# Designing a minibinder for an Amycolatopsis transcriptional regulator

The target is a helix-turn-helix transcriptional regulator from Amycolatopsis.

Target sequence: MPGEPDIATVAQAIGEPARAAMLLQLMDGGEHTARALAAVAGIAPSTASSHLRRLGEADLIEVTDAGRQRLHRLAGPAVAQLVEALAALAPPRLPDRFQPDPPAGPLLRARVCYGHLAGQLGVDLAVVLREDGVVGDLAPGETSVVRTFDHPVLAALGIGELPGAGPAVRACLDWSHGTVHLAGALGTALLTALLGAGWLRRRPRGRALRITETGRRRLGELGVG

Starting binder: MSLEEELRQSGERAFRLQWEKYLKAYLRKYGDSEEVRVQLRKDFLRYMGIDEDDEDEVFRFLR

Backbone model:
């Protein structure tokens, strides 16, 4: 394919089940050791190190040294967008007759998409802020500005301005809902503030988020969820 | 349309999307028989994290 980028190399790097599982864990936006990622993928630590090297060679992850530990993270938002697009196309995991899969409900309600909030809560926030004129109508991938910071949700979360780097708002396709959740500086600020306020809490593994009792009450008072 | 109606429709669209994807994949894997469809409904509720006691109400909604 003259002139075309080598998408096969990227697809081959992702197309191994253990490497796909590791990339899905890294969608939580965090840093993880090879041992932690091995546990997520259900493989031996030495096998995980080999897979992580392959992901690094494909520029899908970054590796940093933290003392005697090597930490792995997703290489950037382009990789996160790719993983979300693959998830949108992928079939659901179905139960084995002898070993039921974990439920998808927690992911569907709220999850991290690299640096912003996804799932029903993320979609609901996008709906609320669009309907109240804070952001515009956006198709997946489109960007815009924040039209006003004068909104009860933003006030409750202490969001009155955004960092100047990158787009203020970007619409990200949500694989579980077929519409958009908010990315960009606003999306990151929302996730950060929700975690900082204790309305959301990370789980020990995976990228599903728990909506706390405080979060349920406060979001309900704001007309979200 | 009110904000409350918009949020309700958003949740209904998400649920229907998940059902359609799950149904398609499930029947492809296990075939389409009455016995498979009975188990499919139970497995889907577990997948969604919905109480089995709500099965009839949920599937009446999906029709």
């Amino acid at each position: 394919m003259p002139g075309e980028p080598d998408i096969a190399t990227v697809a081959q790097a992702i197309g191994e089940p253990a490497r796909a599982a590791m990339l899905l864990q890294l969608m939580d936006g965090g840093e993880h050791t090879a041992r932690a990622l091995a546990a997520v993928a259900g493989i031996a630590p030495s096998t995980a190190s080999s897979h992580l090297r392959r992901l690094g060679e494909a520029d899908l992850i970054e590796v940093t040294d933290a003392g005697r530990q090597r930490l792995h993270r997703l290489a950037g938002p382009a990789v996160a967008q790719l993983v979300e697009a693959l998830a949108a196309l992928a079939p659901p995991r179905l139960p084995d007759r002898f070993q039921p899969d974990p439920p998808a409900g927690p992911l569907l309600r709220a999850r991290v998409c690299y640096g912003h909030l996804a799932g029903q809560l993320g979609v609901d926030l996008a709906v609320v802020l669009r309907e109240d004129g804070v952001v515009g109508d956006l198709a997946p991938g489109e960007t815009s500005v924040v039209r006003t910071f004068d909104h009860p949700v933003l006030a409750a979360l202490g969001i009155g301005e955004l960092p100047g780097a990158g787009p203020a708002v970007r619409a990200c396709l949500d694989w579980s809902h077929g519409t958009v959740h908010l990315a960009g500086a606003l999306g990151t600020a929302l996730l950060t503030a929700l975690l900082g306020a204790g309305w959301l809490r990370r789980r020990p593994r995976g990228r599903a988020l728990r909506i706390t009792e405080t979060g349920r009450r406060r979001l309900g008072e704001l007309g979200v969820g | 349309m009110s904000l409350e109606e918009e949020l309700r429709q958003s949740g209904e669209r998400a649920f229907r999307l998940q059902w359609e994807k799950y149904l398609k994949a499930y029947l492809r894997k296990y075939g389409d028989s009455e016995e498979v469809r009975v188990q499919l409904r139970k497995d889907f509720l577990r997948y969604m994290g919905i109480d089995e006691d709500d099965e009839d109400e949920v599937f009446r909604f999906l029709r």

All structures here are computed, and the effect of each sequence change is inferred from a prediction rather than measured.

## Helix 1 and the target's arginines

What do Q9→E and S10→M do in helix 1 of the starting binder?

Prediction: Computed binding goes up. Q9 has no stable partner, whereas E9 forms salt bridges with target R109 and R216. S10 only grazes the surface, while M10 lies against target G105, L108 and R109, with a backbone hydrogen bond to target H177. The binder shifts, and its L3 leaves target V128 and E131. Charge pairing and added nonpolar contact may both contribute. This design becomes the template, the best so far, on which further changes are made.

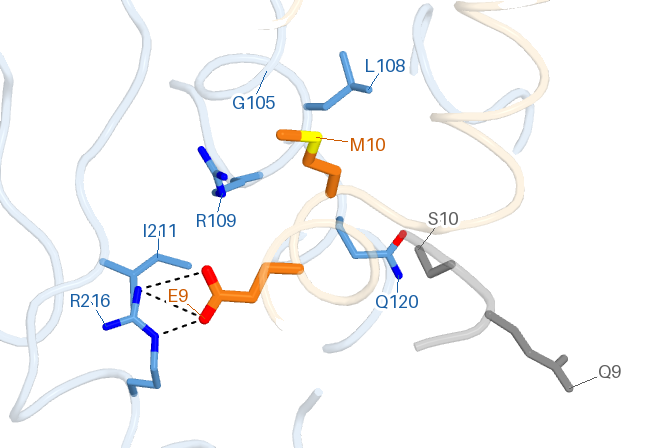
Q9→E and S10→M near target L108, R109 and R216, with the old binder overlaid on the new pose; old side chains are gray, new ones orange and target residues blue. Here and below, any dashes link polar atoms that lie close in one sampled model; the text counts only contacts that most of the models share.

## Helix 2 and the loop after helix 3

How does the binder respond to Y22→E in helix 2 with G49→A in the loop?

Prediction: Predicted affinity is much lower, and the template stays. Y22 rests on target P92 and L94, and G49 lightly brushes target P103. The variant cannot be placed reliably, so its contacts are unknown. A charge may suit that nonpolar patch poorly, or the loop may need glycine's flexibility.

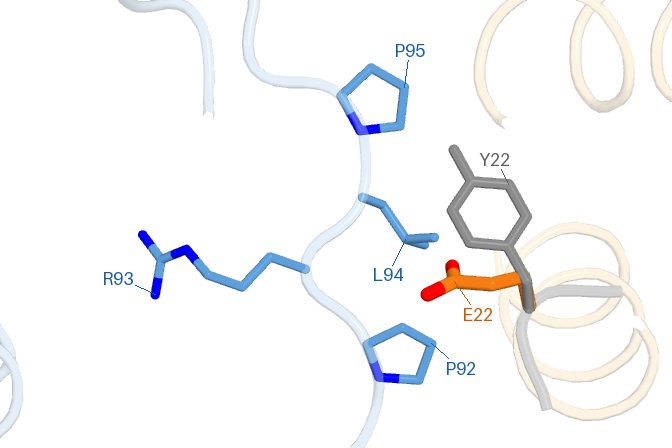
Y22→E beside target P92, L94 and P95, with the variant overlaid on the earlier pose.

What about A14→G and Y22→F, both in helix 2?

Prediction: This design outperforms the template in silico and replaces it. F22 keeps the tyrosine's contacts with target P92 and L94 and adds P95, a nonpolar setting that plausibly suits a ring without a hydroxyl. G14 gives up most of alanine's contact with target H177, while binder R13 gains hydrogen bonds to the backbone of target H177 and G178. Either change could be responsible.

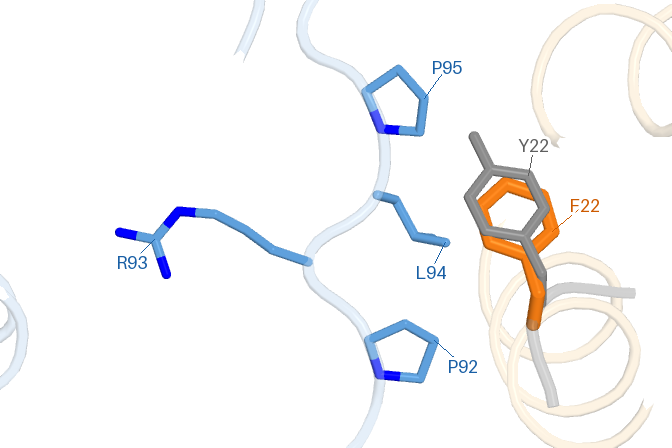
Y22→F beside target P92, L94 and P95.

What follows from Q18→L, midway along helix 2?

Prediction: Computed binding goes down, so Q18 stays. Glutamine touches target L108 and hydrogen-bonds to the backbone of target S176. Leucine contacts both, and target W175 too, but its side chain cannot form that bond. The polar link seems more valuable than extra nonpolar contact.

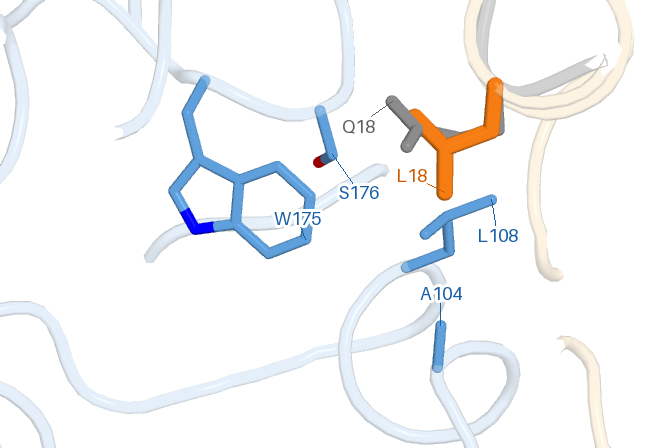
Q18→L among target L108, W175 and S176.

How does L17→M in helix 2 fare with G49→P in the loop?

Prediction: The pair badly underperforms in silico and is dropped. In the template, L17 sits against target H177 and G49 skims target P103; the variant has no dependable placement. Both designs that replace G49 lose a clear pose, hinting that the loop needs glycine, but each carries another change that could be the cause.

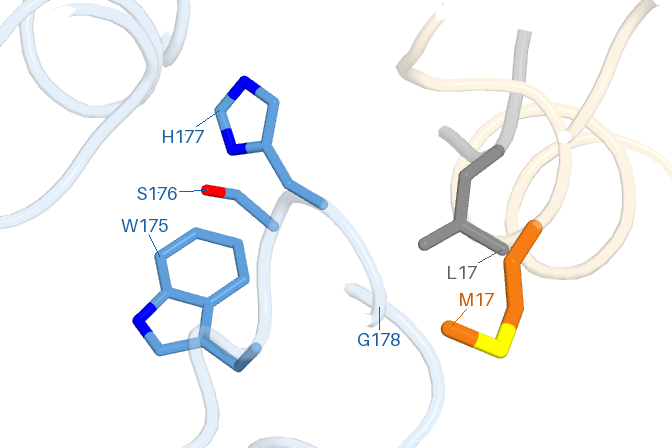
L17→M near target S176, H177 and G178.

## Charged positions in helices 1 and 2

What is the effect of E6→H in helix 1?

Prediction: Predicted affinity is lower, and E6 is kept. Its salt bridge with target R109 becomes a hydrogen bond from histidine, which is usually neutral and probably a weaker partner for arginine. Binder E9 also packs less against target R216, and binder M48 leaves target L108.

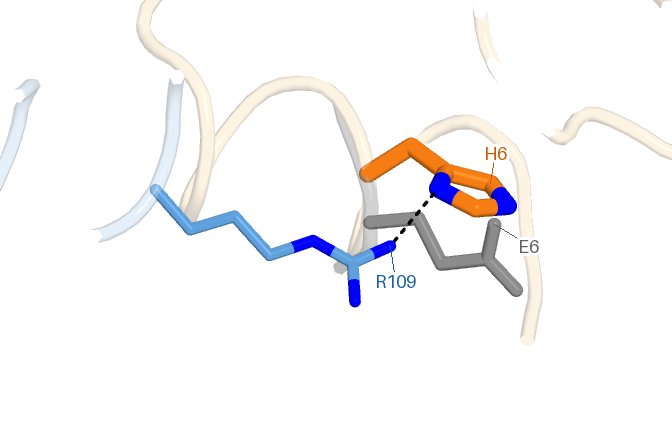
E6→H beside target R109.

What happens when R13→E reverses a charge in helix 2?

Prediction: Computed binding falls, leaving the template as it is. R13 hydrogen-bonds to the backbone of target H177 and G178, whereas E13 finds no lasting partner. Arginine can donate hydrogen bonds to backbone carbonyls and glutamate cannot, which likely explains the loss. Binder M10 also loses its hold on target G105 and H177.

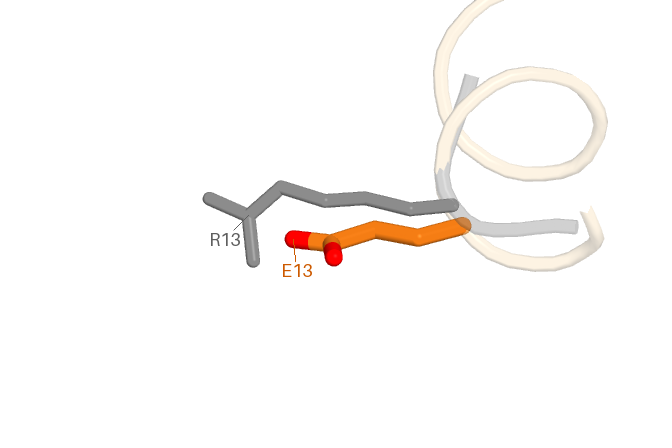
R13→E, with the old binder overlaid on the new pose and no target residue near enough to draw.

## Helix 3, the N-terminus and the target's proline-rich loop

What does Y47→I do in helix 3?

Prediction: The design underperforms in silico and is set aside. Y47 lies against target P92 and A104, with a backbone hydrogen bond to A104. I47 keeps that bond and adds one to target G105, but its side chain contacts target P95 instead. The shorter, branched residue probably cannot cover the ring's surface. Binder E6 also loses its salt bridge with target R109.

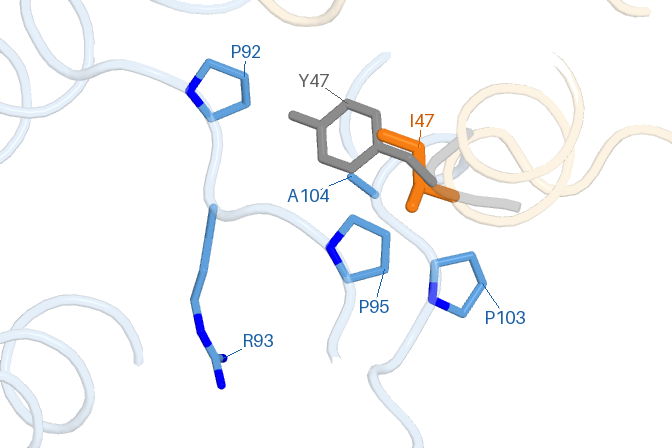
Y47→I near target P92, P95 and A104.

How do M1→R at the N-terminus and K21→R in helix 2 compare with the template?

Prediction: Computed binding is about the same, and neither change is adopted. M1 hardly reaches target R216; R1 presses against it but brings like charges together. K21 touches target P92 and hydrogen-bonds to the backbone of target A88, while R21 bonds to the backbone of target W175. Gains and losses may cancel, or both may be small.

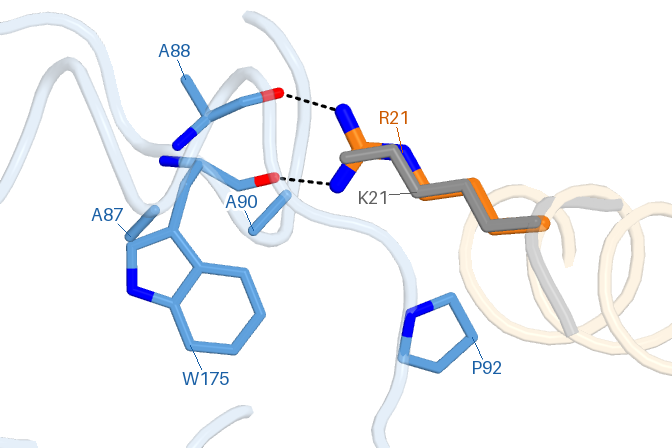
K21→R among target A88, P92 and W175.

What comes of R46→V in helix 3?

Prediction: Predicted affinity is essentially unchanged, so R46 remains. Arginine only grazes target P103, while valine settles against target P95. The new contact brings no evident benefit, suggesting that this position contributes little.

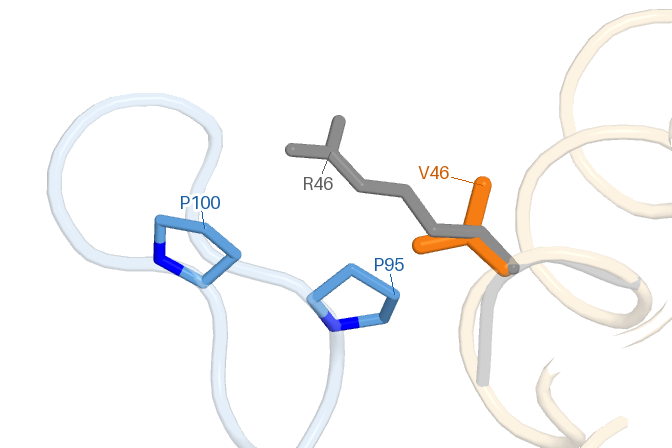
R46→V near target P95 and P100.

And Y47→L, at the neighbouring position?

Prediction: Computed binding goes down, and tyrosine stays. L47 preserves both the packing and the backbone hydrogen bond with target A104 but loses target P92. Binder M48 also loses its backbone bond to target G105. Both leucine and isoleucine miss P92, which suggests that the aromatic ring's reach matters.

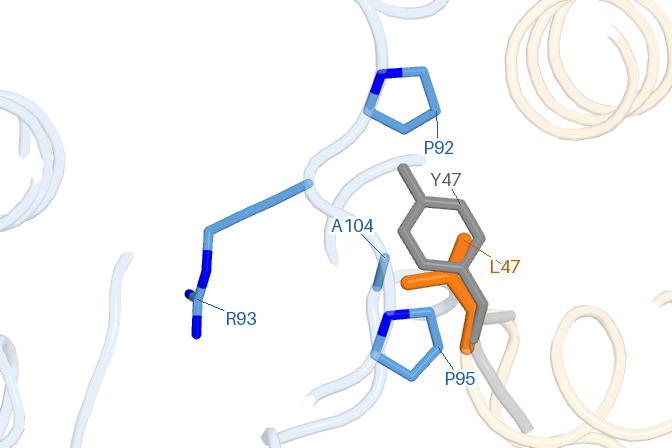
Y47→L near target P92, P95 and A104.

## Along the face of helix 2

What does A25→G do to the design?

Prediction: It underperforms the template in silico and is not kept. Alanine's methyl group meets target P92, which glycine scarcely touches, although binder Y30 gains contact with target L94. The lost packing may be the cost, as may glycine's tendency to loosen a helix.

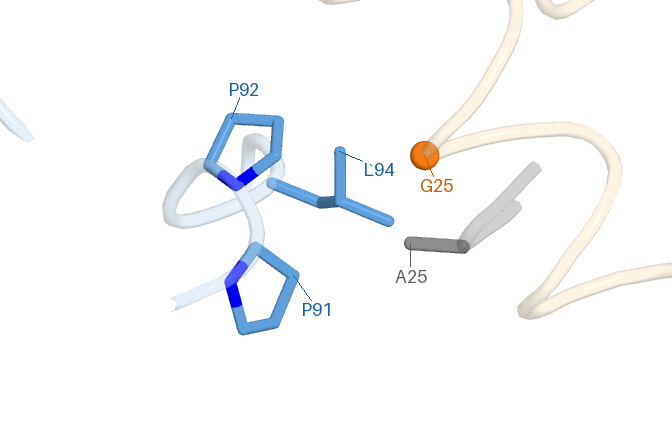
A25→G beside target P91, P92 and L94.

How does the combination of L17→F and K29→Q fare?

Prediction: Predicted affinity is far lower, so the template stands. F17 still contacts target H177 and Q29 still contacts target L94, so the local contacts explain little. Elsewhere, binder M10 and R13 lose their hydrogen bonds to target H177, and M10 moves from target G105 toward Q120. The bulkier ring may displace the binder, but K29→Q could also contribute.

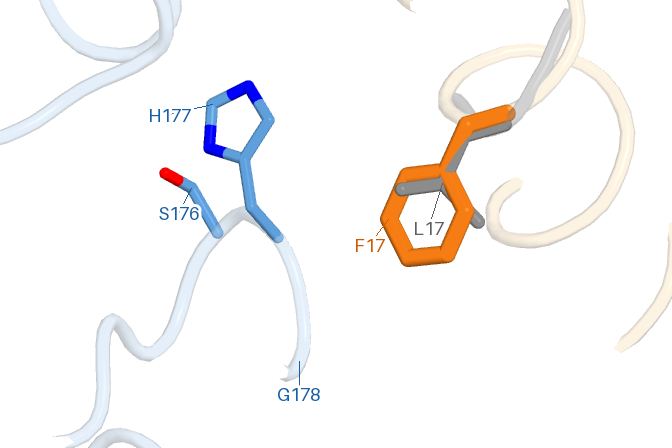
L17→F near target S176, H177 and G178, with the old binder overlaid on the new pose.

What is the result of F15→L?

Prediction: Computed binding goes up, and this design becomes the template. Both side chains make only glancing contact with target L108, so the contacts do not account for the gain. Leucine might favor the helix or fit the binder's own core better.

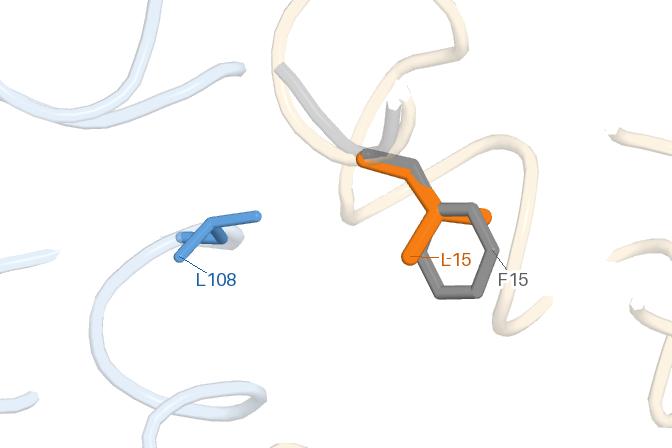
F15→L near target L108.

## Helix 3 and its neighbours

What happens with M48→L in helix 3?

Prediction: Predicted affinity is higher, making this the new template. L48 keeps methionine's backbone hydrogen bond to target G105 but gives up packing against target A104 and L108. Meanwhile binder D43 and R46 gain contact with target P95, and binder K21 replaces A25 against target P92. The benefit may therefore be indirect, through how the helices sit.

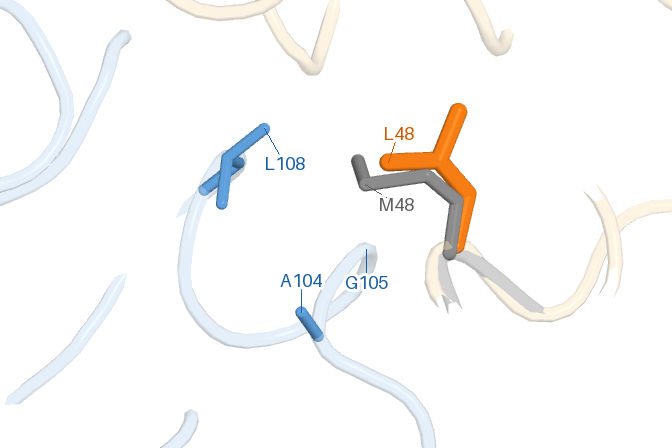
M48→L near target A104, G105 and L108.

What do Y26→A in helix 2 and D43→Y in helix 3 do together?

Prediction: Computed binding drops sharply, and both are discarded. Y26 rests on target L94, which A26 can hardly reach. D43 contacts target P95, but Y43 finds no stable partner, and binder R46 loses P95 too. Binder A25 picks up target L94, yet the overall loss of cover on this loop is a plausible cause. Neither change can be singled out.

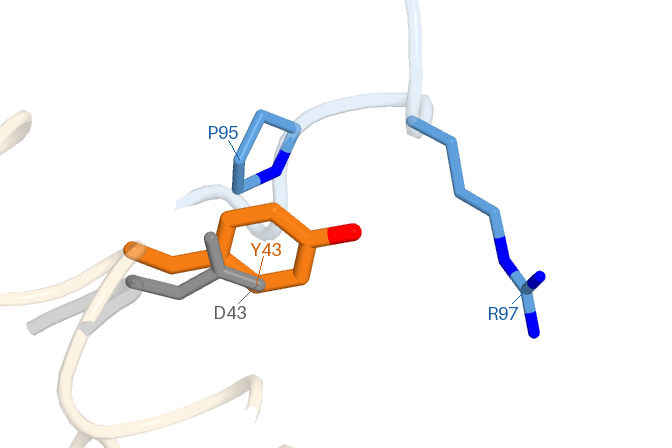
D43→Y near target P95 and R97.

## Returning to helix 1

How does the binder fare with E6→D and M10→E?

Prediction: It underperforms by a wide margin in silico, and the template is retained. The shorter D6 loses the salt bridge with target R109. E10 only brushes target Q120, giving up methionine's packing on target G105, L108 and R109 and its bond to H177. Shorter reach and a charge at a largely nonpolar site may both hurt.

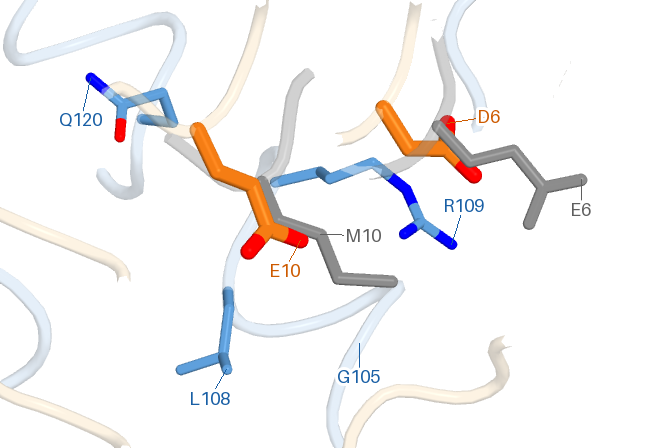
E6→D and M10→E near target G105, L108, R109 and Q120.

## What this target wants from a binder

The best design carries Q9→E, S10→M, A14→G, F15→L, Y22→F and M48→L. It far outperforms the starting binder in silico, and its interface is predicted with confidence.

Final binder: MSLEEELREMGERGLRLQWEKFLKAYLRKYGDSEEVRVQLRKDFLRYLGIDEDDEDEVFRFLR

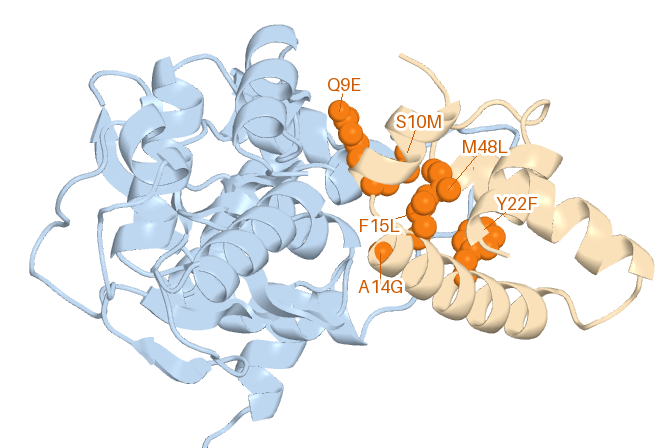
The final complex, with the target pale blue, the binder pale orange and side chains that differ from the start as orange spheres.

In helix 1, the predictions favor glutamates at binder positions 6 and 9, facing target R109 and R216, and methionine at 10 against target G105 and L108. In helix 2, they favor hydrogen-bond donors, R13 and Q18, for the target backbone from S176 to G178.

Along target P92, L94 and P95, the favored surface is largely aromatic or nonpolar: binder F22, A25, Y26 and Y47. Binder positions 47 and 48 also pair their backbone with target A104 and G105. Leucine is preferred at binder 15 and 48, for reasons the contacts leave unclear, while positions 1, 21 and 46 appear tolerant of the changes tried.

The predictions argue against histidine at binder position 6, an acid at 13, leucine at 18, glycine at 25 and branched aliphatic residues at 47. Acids at 10 or 22, a shorter acid at 6, and replacements for L17, Y26, K29, D43 or G49 also call for caution, although these fare poorly only as members of pairs and their individual effects remain uncertain.